Shaping a nanobody against Flavobacterium ParE

The surface that the binder covers on ParE, a plasmid stabilization system protein from Flavobacterium, spans helices and neighbouring strands, mixing hydrophobic side chains with charged and polar ones.

Target sequence: MRKLVLTTLARENLKDVFEFIEAEFGVNSRVKFANKVSKSLNLIVKNPELFPKSELNIRIHKCVITKQSTLYYTYTIKEIKVLSVFDTRQNPSKIKKFI

The binder is a 125-residue nanobody that starts as: DVQLVESGGGLVQPGGSLRLSCAASGRTFSSYSYGWFRQAPGKEREFVVAINSYGLTIDAVSLEGRFTISRDNAKNTVYLQINSLRPEDTAVYYCASSDKDPFDRVGDEGEWDYWGQGTLVTVSS

Structure prediction before any mutation:
């Protein structure tokens, strides 16, 4: 079974999105979003080829979690590596830093 | 500074269900991550499922989604729901916790700082 690894950047991205959702929509909405992220990660671990490759880099896959949030990952024989999470509601200047 | 006490283990029939509980004591239950591990006789302890402080969960793919973790911050309790029990699920089940987000290495036991004593689940054949 491949290990699931979140980079420091990916963990910071998720934290920022969780905090945004909780502040704007409350704790229940954050929990629902966290469950969607978890389901997506479990699908990726089961079949890392399930989601399409990114147009930006053919070695990177993208997983649409919600209309607003997309997760980017790569994988090897031994691991799944989550590289970043992008949310369209975040500051546009932060978007350039993650791509 | 965190004590974990598992309960709910016992003898069950194949195809049955069981819910394990992990009572956590300590000042900061809601900020901790929790996980379940298991050790079958003669085997190494293996990761089952984990939940972080935000409710994000990760489970072992080999378990086919039969194991669901949840947390109740009001009761300082973590649960493991086990469905469709099989004889190979016979093991001692351990609750573990971390004050960090261990999700970059969930299966690495060194990422988990506190461990319970375990509760035995026996699935008859």
């Amino acid at each position: 079974m491949r290990k699931l690894v979140l980079t420091t950047l990916a963990r910071e991205n998720l934290k920022d999105v969780f905090e945004f959702i909780e502040a704007e929509f409350g704790v229940n909405s954050r929990v629902k979003f966290a469950n969607k992220v978890s389901k997506s990660l479990n699908l990726i671990v089961k079949n890392p080829e399930l989601f399409p490759k990114s147009e930006l880099n053919i070695r990177i896959h993208k997983c649409v979690i919600t209309k607003q949030s997309t997760l980017y990952y790569t994988y090897t024989i031994k691991e799944i590596k989550v590289l970043s999470v992008f949310d369209t509601r975040q500051n546009p200047s932060k978007i350039k830093k993650f791509i | 500074d965190v004590q974990l006490v598992e309960s709910g283990g016992g003898l069950v029939q194949p195809g049955g269900s069981l819910r394990l509980s992990c009572a956590a004591s300590g000042r900061t239950f809601s900020s901790y991550s929790y996980g379940w591990f298991r050790q079958a006789p003669g085997k190494e302890r293996e990761f089952v499922v984990a939940i972080n402080s935000y409710g994000l969960t990760i489970d072992a793919v080999s378990l086919e989604g039969r194991f669901t973790i949840s947390r109740d911050n009001a009761k300082n309790t973590v649960y493991l729901q086990i469905n469709s029990l099989r004889p190979e699920d016979t093991a001692v089940y351990y609750c573990a916790s971390s004050d960090k987000d261990p999700f970059d290495r969930v299966g690495d036991e060194g990422e988990w700082d506190y461990w319970g004593q375990g509760t035995l689940v026996t699935v008859s054949s």

All structures and effects on binding described here come from computational prediction, not laboratory measurement. Residues are numbered sequentially along each chain, not by an antibody scheme. Mutations are always in the binder, whose CDR2 and CDR3 are binding loops. Each mutant is made from and compared with the baseline, the best design so far.

Q: Does Y54→N in CDR2 with D104→V in CDR3 tend to improve or spoil binding?

A: It tends to spoil predicted binding. Neither the start nor the mutant docks convincingly, so contacts cannot explain the decline.

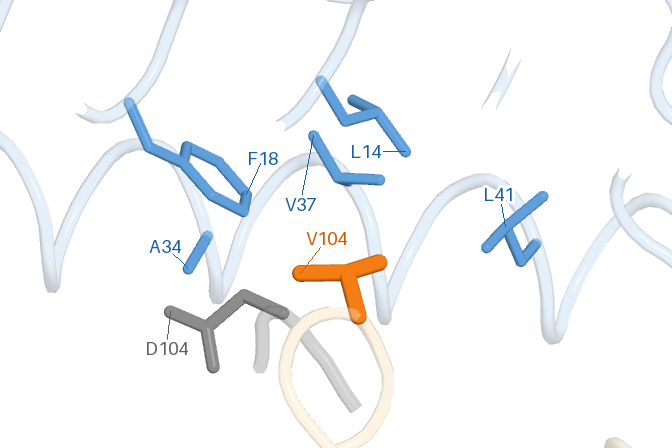
D104→V near target L14, F18 and V37, with the old binder overlaid on the new pose (old side chain gray, new orange, target residues blue). The close-ups each come from a single predicted structure, whose polar contacts are dashed; some don't hold up in repeat predictions, and the text doesn't count them.

Q: How does Y54→H with L56→S, both in CDR2, stack up against the baseline?

A: Behind it, as modelled. Again there is no reliable placement to interpret.

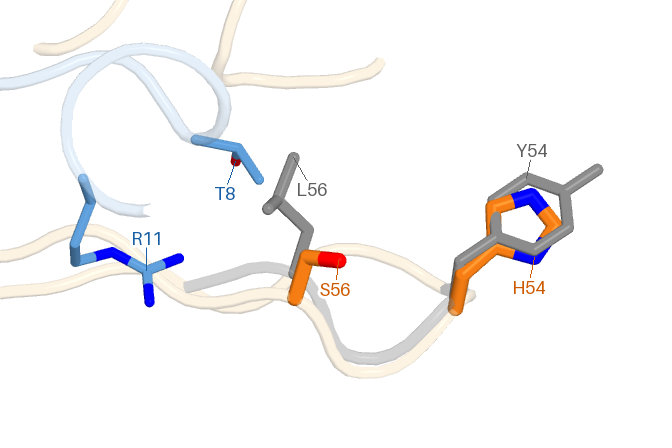
Y54→H and L56→S near target T8 and R11, with the old binder overlaid.

Q: Does Y54→I with D104→V raise, lower or preserve binding?

A: It roughly preserves predicted binding. The binder now finds a position, with I54 against the target's R11 and L14 and V104 grazing target L4, but the start remains the baseline.

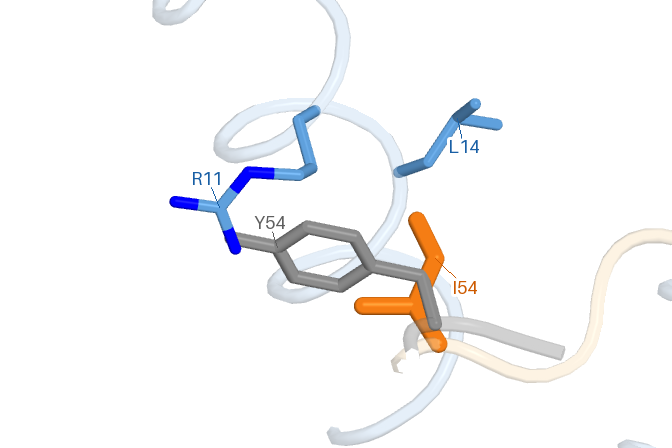
Y54→I near target R11 and L14, with the old binder overlaid.

Q: How would you characterise the effect of Y54→F with D104→G?

A: Very favourable: predicted binding improves greatly, and both mutations carry forward. Where the start has no settled interface, F54 lies against the target's helical K15, F18, E19 and R30, with a backbone hydrogen bond to R30. G104 skims target L4, V5, L6 and R11. An aromatic ring plausibly suits that patch while glycine allows a close approach to the strand, but neither mutation is isolated.

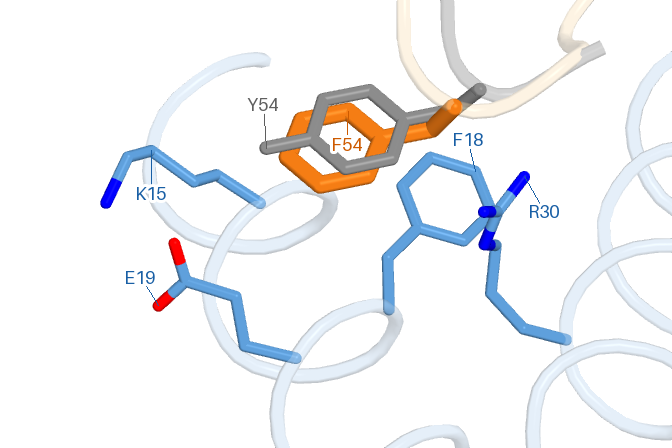
Y54→F with target K15, F18, E19 and R30.

Q: Could you say whether L56→S alone improves or spoils binding?

A: It is predicted to spoil it badly. L56 rests on target V37 and S38, whereas the serine mutant has no dependable placement. A small polar side chain probably cannot replace that hydrophobic packing.

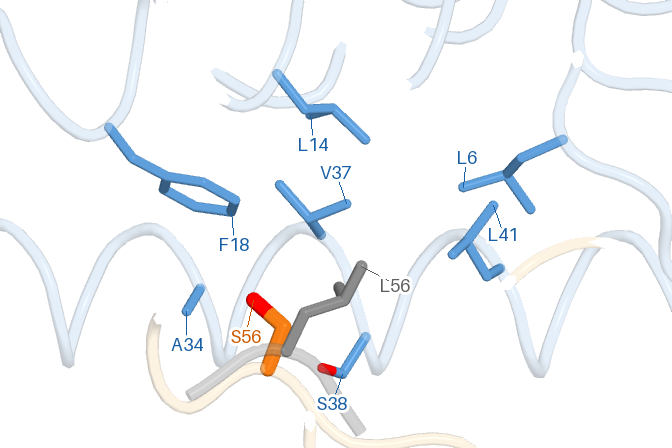
L56→S overlaid on the baseline pose, near target F18, V37 and S38.

Q: Where does L56→S with D108→F in CDR3 stand against the baseline?

A: Far behind in the prediction. Docking becomes uncertain as leucine's packing and D108's salt bridge to target K3 are removed. L56→S is already very costly alone, so the effect of F108 is unclear.

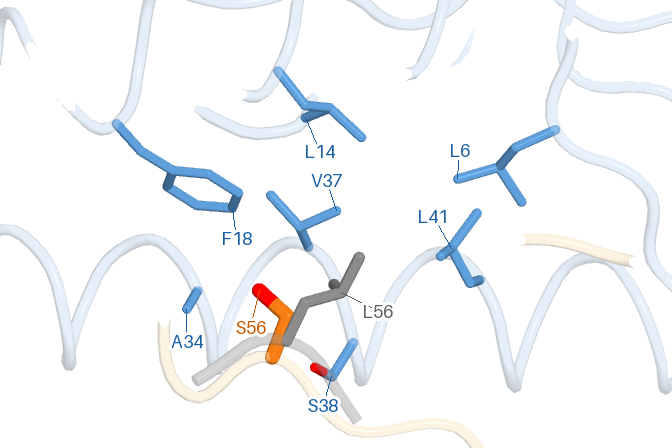
L56→S overlaid on the baseline pose, beside target A34, V37 and S38.

Q: Is binding raised, lowered or preserved by L56→V with G104→D?

A: Computed binding is sharply lowered, and no clear docking remains. Valine shortens the reach toward target V37 and S38, while aspartate adds bulk and charge near the strand. Either could be responsible.

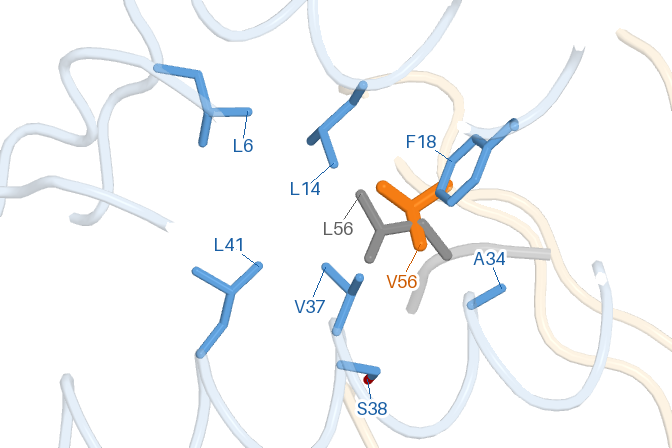
L56→V near target F18, V37 and S38.

Q: What is the effect of G104→M?

A: Very unfavourable: predicted binding suffers and the binder loses its defined position. Glycine sits close to target L4, V5 and L6, where methionine may simply lack room.

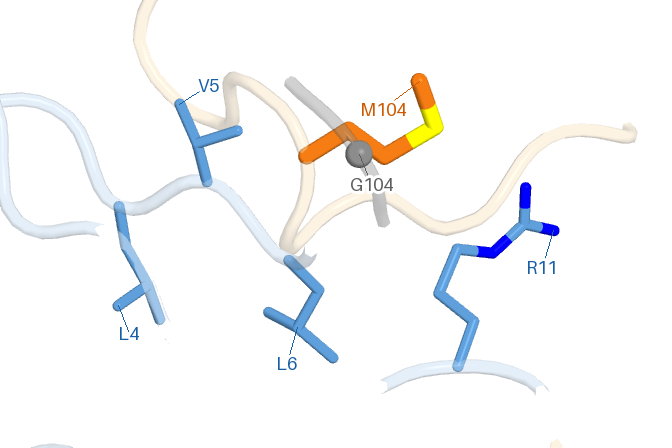
G104→M with target L4, V5, L6 and R11.

Q: Does S53→P with T57→S, both in CDR2, help or harm binding?

A: It greatly harms modelled binding, leaving placement uncertain. In the baseline, S53 brushes target R30 and T57 hydrogen-bonds to target S38. Proline may distort the loop, or losing threonine's methyl may loosen it.

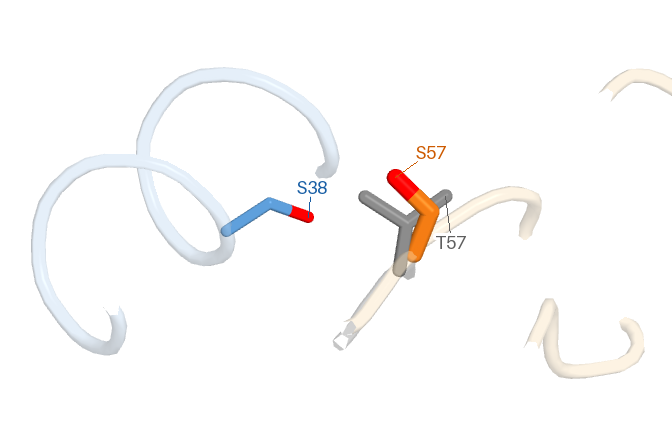
T57→S overlaid on the baseline pose, beside target S38.

Q: How does G55→L in CDR2 with R105→M in CDR3 compare with the baseline?

A: It is predicted to fall far behind, without convincing docking. G55 lightly meets target R30, A34, N35 and S38, while R105 has no steady partner in this baseline. Leucine may suit that largely polar spot poorly, though the pair prevents a firm attribution.

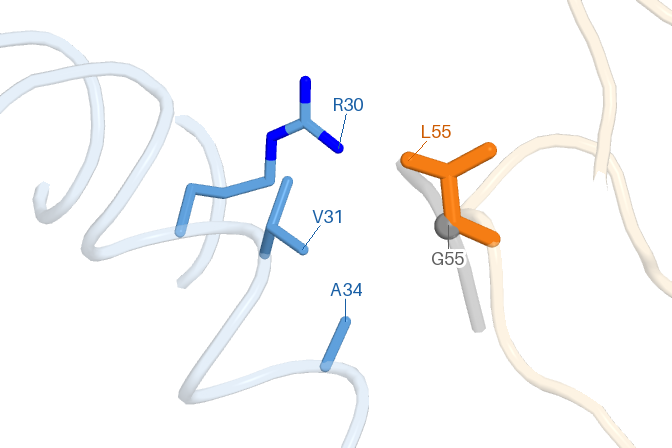
G55→L with target R30, V31 and A34.

Q: Does F103→L in CDR3 raise, lower or preserve binding?

A: It lowers predicted binding. F103 brushes target L6 and R11, whereas leucine only grazes target L4, and binder D101 loses its salt bridge to target R11. The ring may help hold the loop in a shape that allows this charge pair.

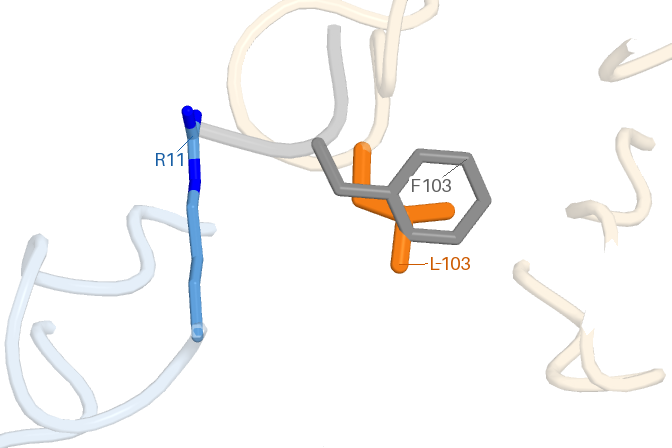
F103→L with target R11.

Q: How would you describe the effect of F54→Y with G55→E?

A: Very favourable: computed binding improves greatly, and both mutations join the baseline. Y54 keeps the ring's contacts and adds a hydrogen bond to target E19. E55 retains glycine's light contacts and also grazes target V31, so a larger side chain can fit here. Its charge may complement target R30, although no salt bridge appears. This mutant cannot divide the credit between the two mutations.

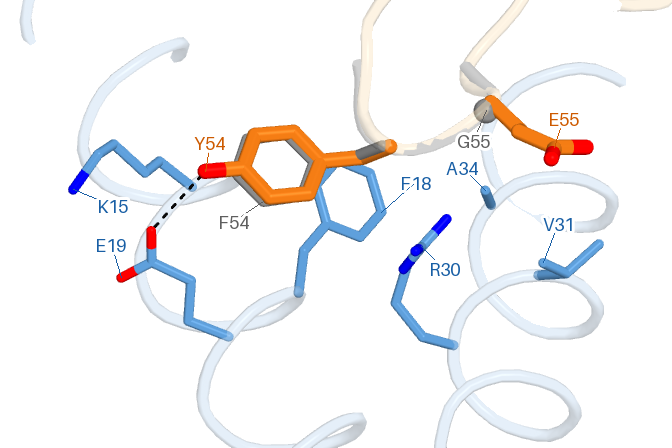
F54→Y and G55→E with target K15, F18, E19, R30, V31 and A34.

Q: Does L56→I with R105→Y tend to improve or spoil binding?

A: It is expected to spoil it severely. In this baseline L56 reaches target F18 as well as V37 and S38, and isoleucine loses the F18 contact. R105 now lies on target V5 and forms a salt bridge with target E79, whereas the uncharged tyrosine rests on target R2 and K3. Binder Y54 also loses its hydrogen bonds to target E19 and R30. New contacts with target M1, L41 and N42 suggest a shifted binder, but they do not make up the loss.

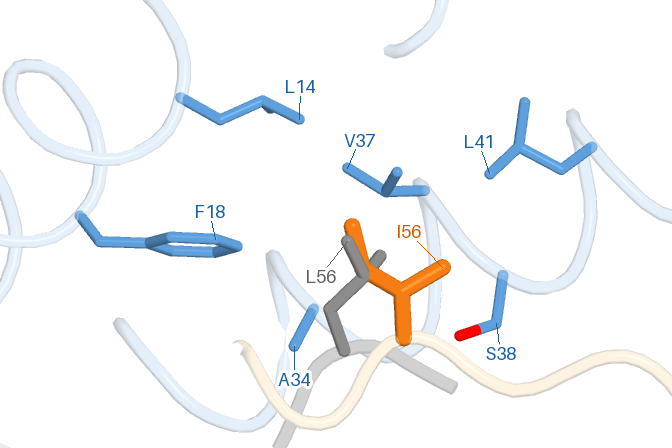
L56→I among target L14, F18, A34, V37, S38 and L41.

Q: How does L56→V alone stack up against the baseline?

A: Far behind it, as modelled. Valine keeps leucine's contacts with target F18, V37 and S38 and adds A34, and the extra contacts with target M1, L41 and N42 appear again. However, binder Y54 loses its hold on target E19, and binder T57 loses a hydrogen bond to target S38. The shorter side chain, branched close to the backbone, probably reseats the loop at its neighbours' expense.

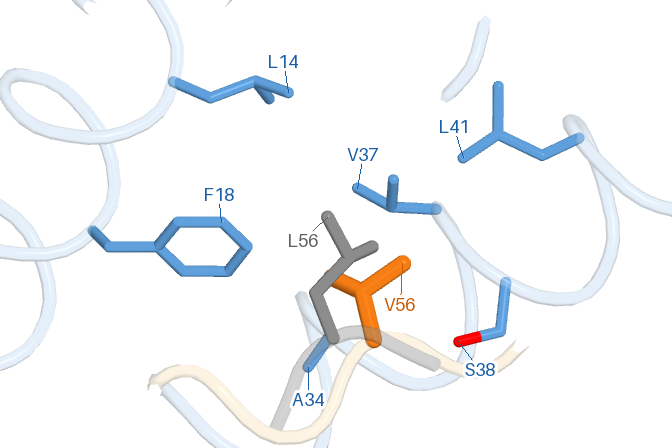
L56→V with target F18, A34, V37 and S38.

Q: Is binding raised, lowered or preserved by I58→L in CDR2?

A: Predicted binding is lowered. Both side chains lie against target L4, but the mutant loses the hydrogen bond between the backbones of binder G104 and target L6. A change in branching alone may be enough to nudge CDR3 off the strand.

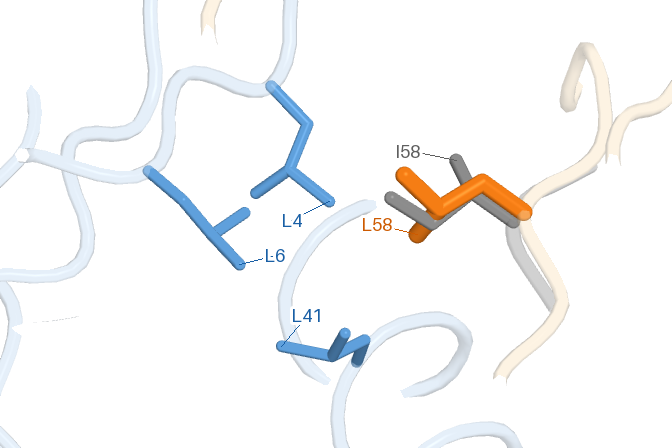
I58→L with target L4, L6 and L41.

Q: What effect does S53→G have?

A: A favourable one: modelled binding improves, and G53 enters the baseline. Serine and glycine both only brush target R30, but binder I58 gains packing against target L41. The benefit is probably indirect, with a more flexible backbone letting CDR2 settle onto the helix.

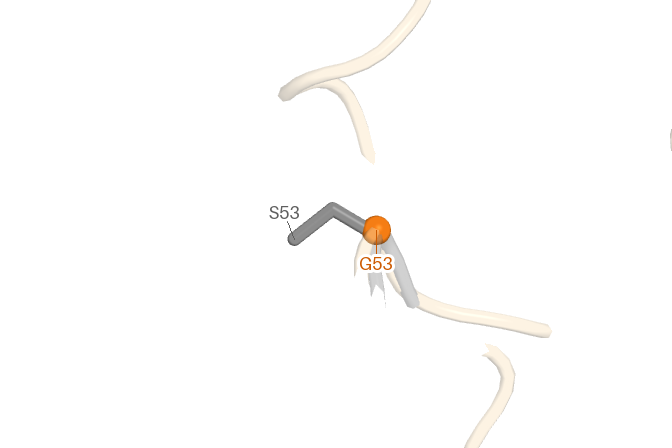
S53→G, with no target residue close enough to be drawn.

Q: Could you say whether D59→N in CDR2 with F103→D improves or spoils binding?

A: It is predicted to spoil it badly. D59's hydrogen bond to target N42 fades to a light touch with asparagine. D103 presses on target R11, which phenylalanine only skims, yet binder I58 loses target L41 and binder R105 loses its salt bridge to target E79. An acid beside an arginine thus guarantees no overall gain, although either mutation could cause the decline.

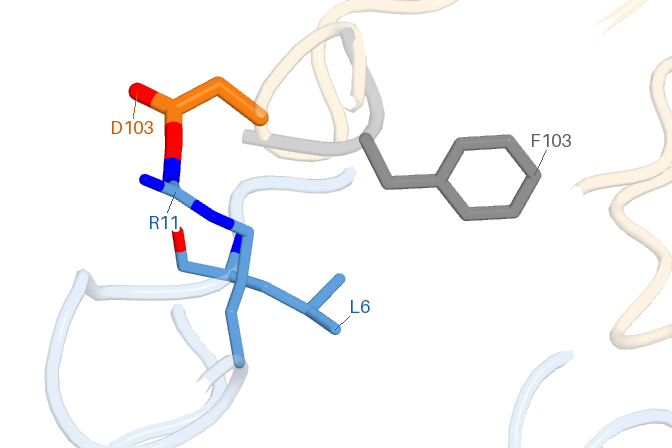
F103→D with target L6 and R11.

Q: Where does T57→H with F103→I stand against the baseline?

A: Behind it in the prediction. H57 keeps the backbone hydrogen bond to target S38 and leans on that residue, but trades threonine's other hydrogen bond for one to target N35. I103 gains a backbone hydrogen bond to target R11, as does binder D101, and binder D59 gains one to target N42. Against this, D101 loses its salt bridge to R11, binder G104 loses its bond to target L6, and binder R105 comes close to the like charge of R11. These costs seem to outweigh the new bonds.

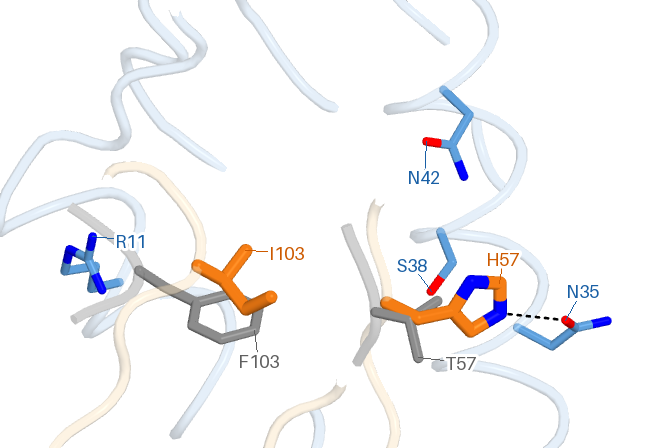
T57→H and F103→I with target R11, N35, S38 and N42.

Q: Does Y54→F alone raise, lower or preserve binding?

A: It lowers computed binding. Phenylalanine keeps the packing on target K15, F18, E19 and R30 and the backbone bond to R30, but lacks the hydroxyl needed to hydrogen-bond to E19. That bond therefore appears useful, which also suggests that D104→G supplies the gain in the earlier pairing with Y54→F.

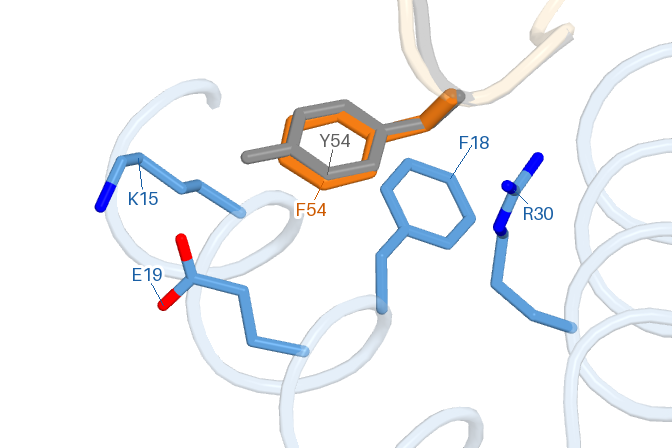
Y54→F with target K15, F18, E19 and R30.

The best design overall carries S53→G, G55→E and D104→G, with the original tyrosine restored at 54. It is predicted to bind far better than the start, through a confidently modelled interface.

Final sequence: DVQLVESGGGLVQPGGSLRLSCAASGRTFSSYSYGWFRQAPGKEREFVVAINGYELTIDAVSLEGRFTISRDNAKNTVYLQINSLRPEDTAVYYCASSDKDPFGRVGDEGEWDYWGQGTLVTVSS

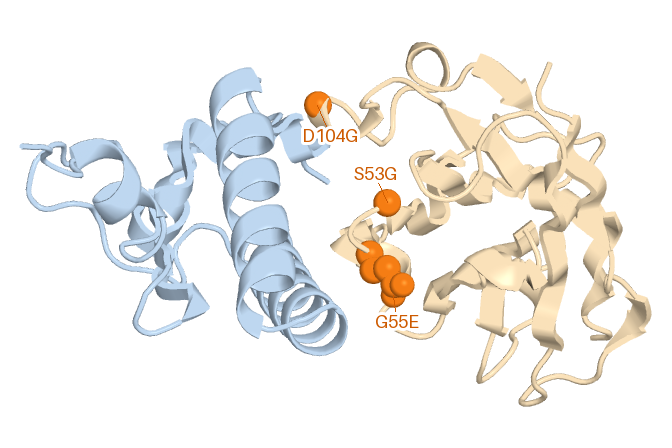
The whole final complex, with the target pale blue, the binder pale orange and side chains that differ from the start as orange spheres.

On this target, the predictions favour a CDR2 fitted closely to the helices. Binder position 54 does best with tyrosine, whose ring covers target K15, F18 and R30 while its hydroxyl reaches E19. Leucine at 56 and isoleucine at 58 provide hydrophobic packing on target F18, V37, L4 and L41, and threonine at 57 and aspartate at 59 hydrogen-bond to target S38 and N42. Glycine is favoured at 53, and glutamate fits at 55, though it is never tested alone. The binder's framework V61 adds packing on target M1, V45 and K46.

In CDR3, the predictions favour glycine at 104 for backbone pairing with target L6, phenylalanine at 103, and complementary charges, with aspartate at 101 facing target R11 and arginine at 105 facing target E79. They disfavour bulk at 104, a small polar or differently branched side chain at 56, leucine at 58, and mutations that gain new contacts at the cost of these hydrogen bonds and salt bridges.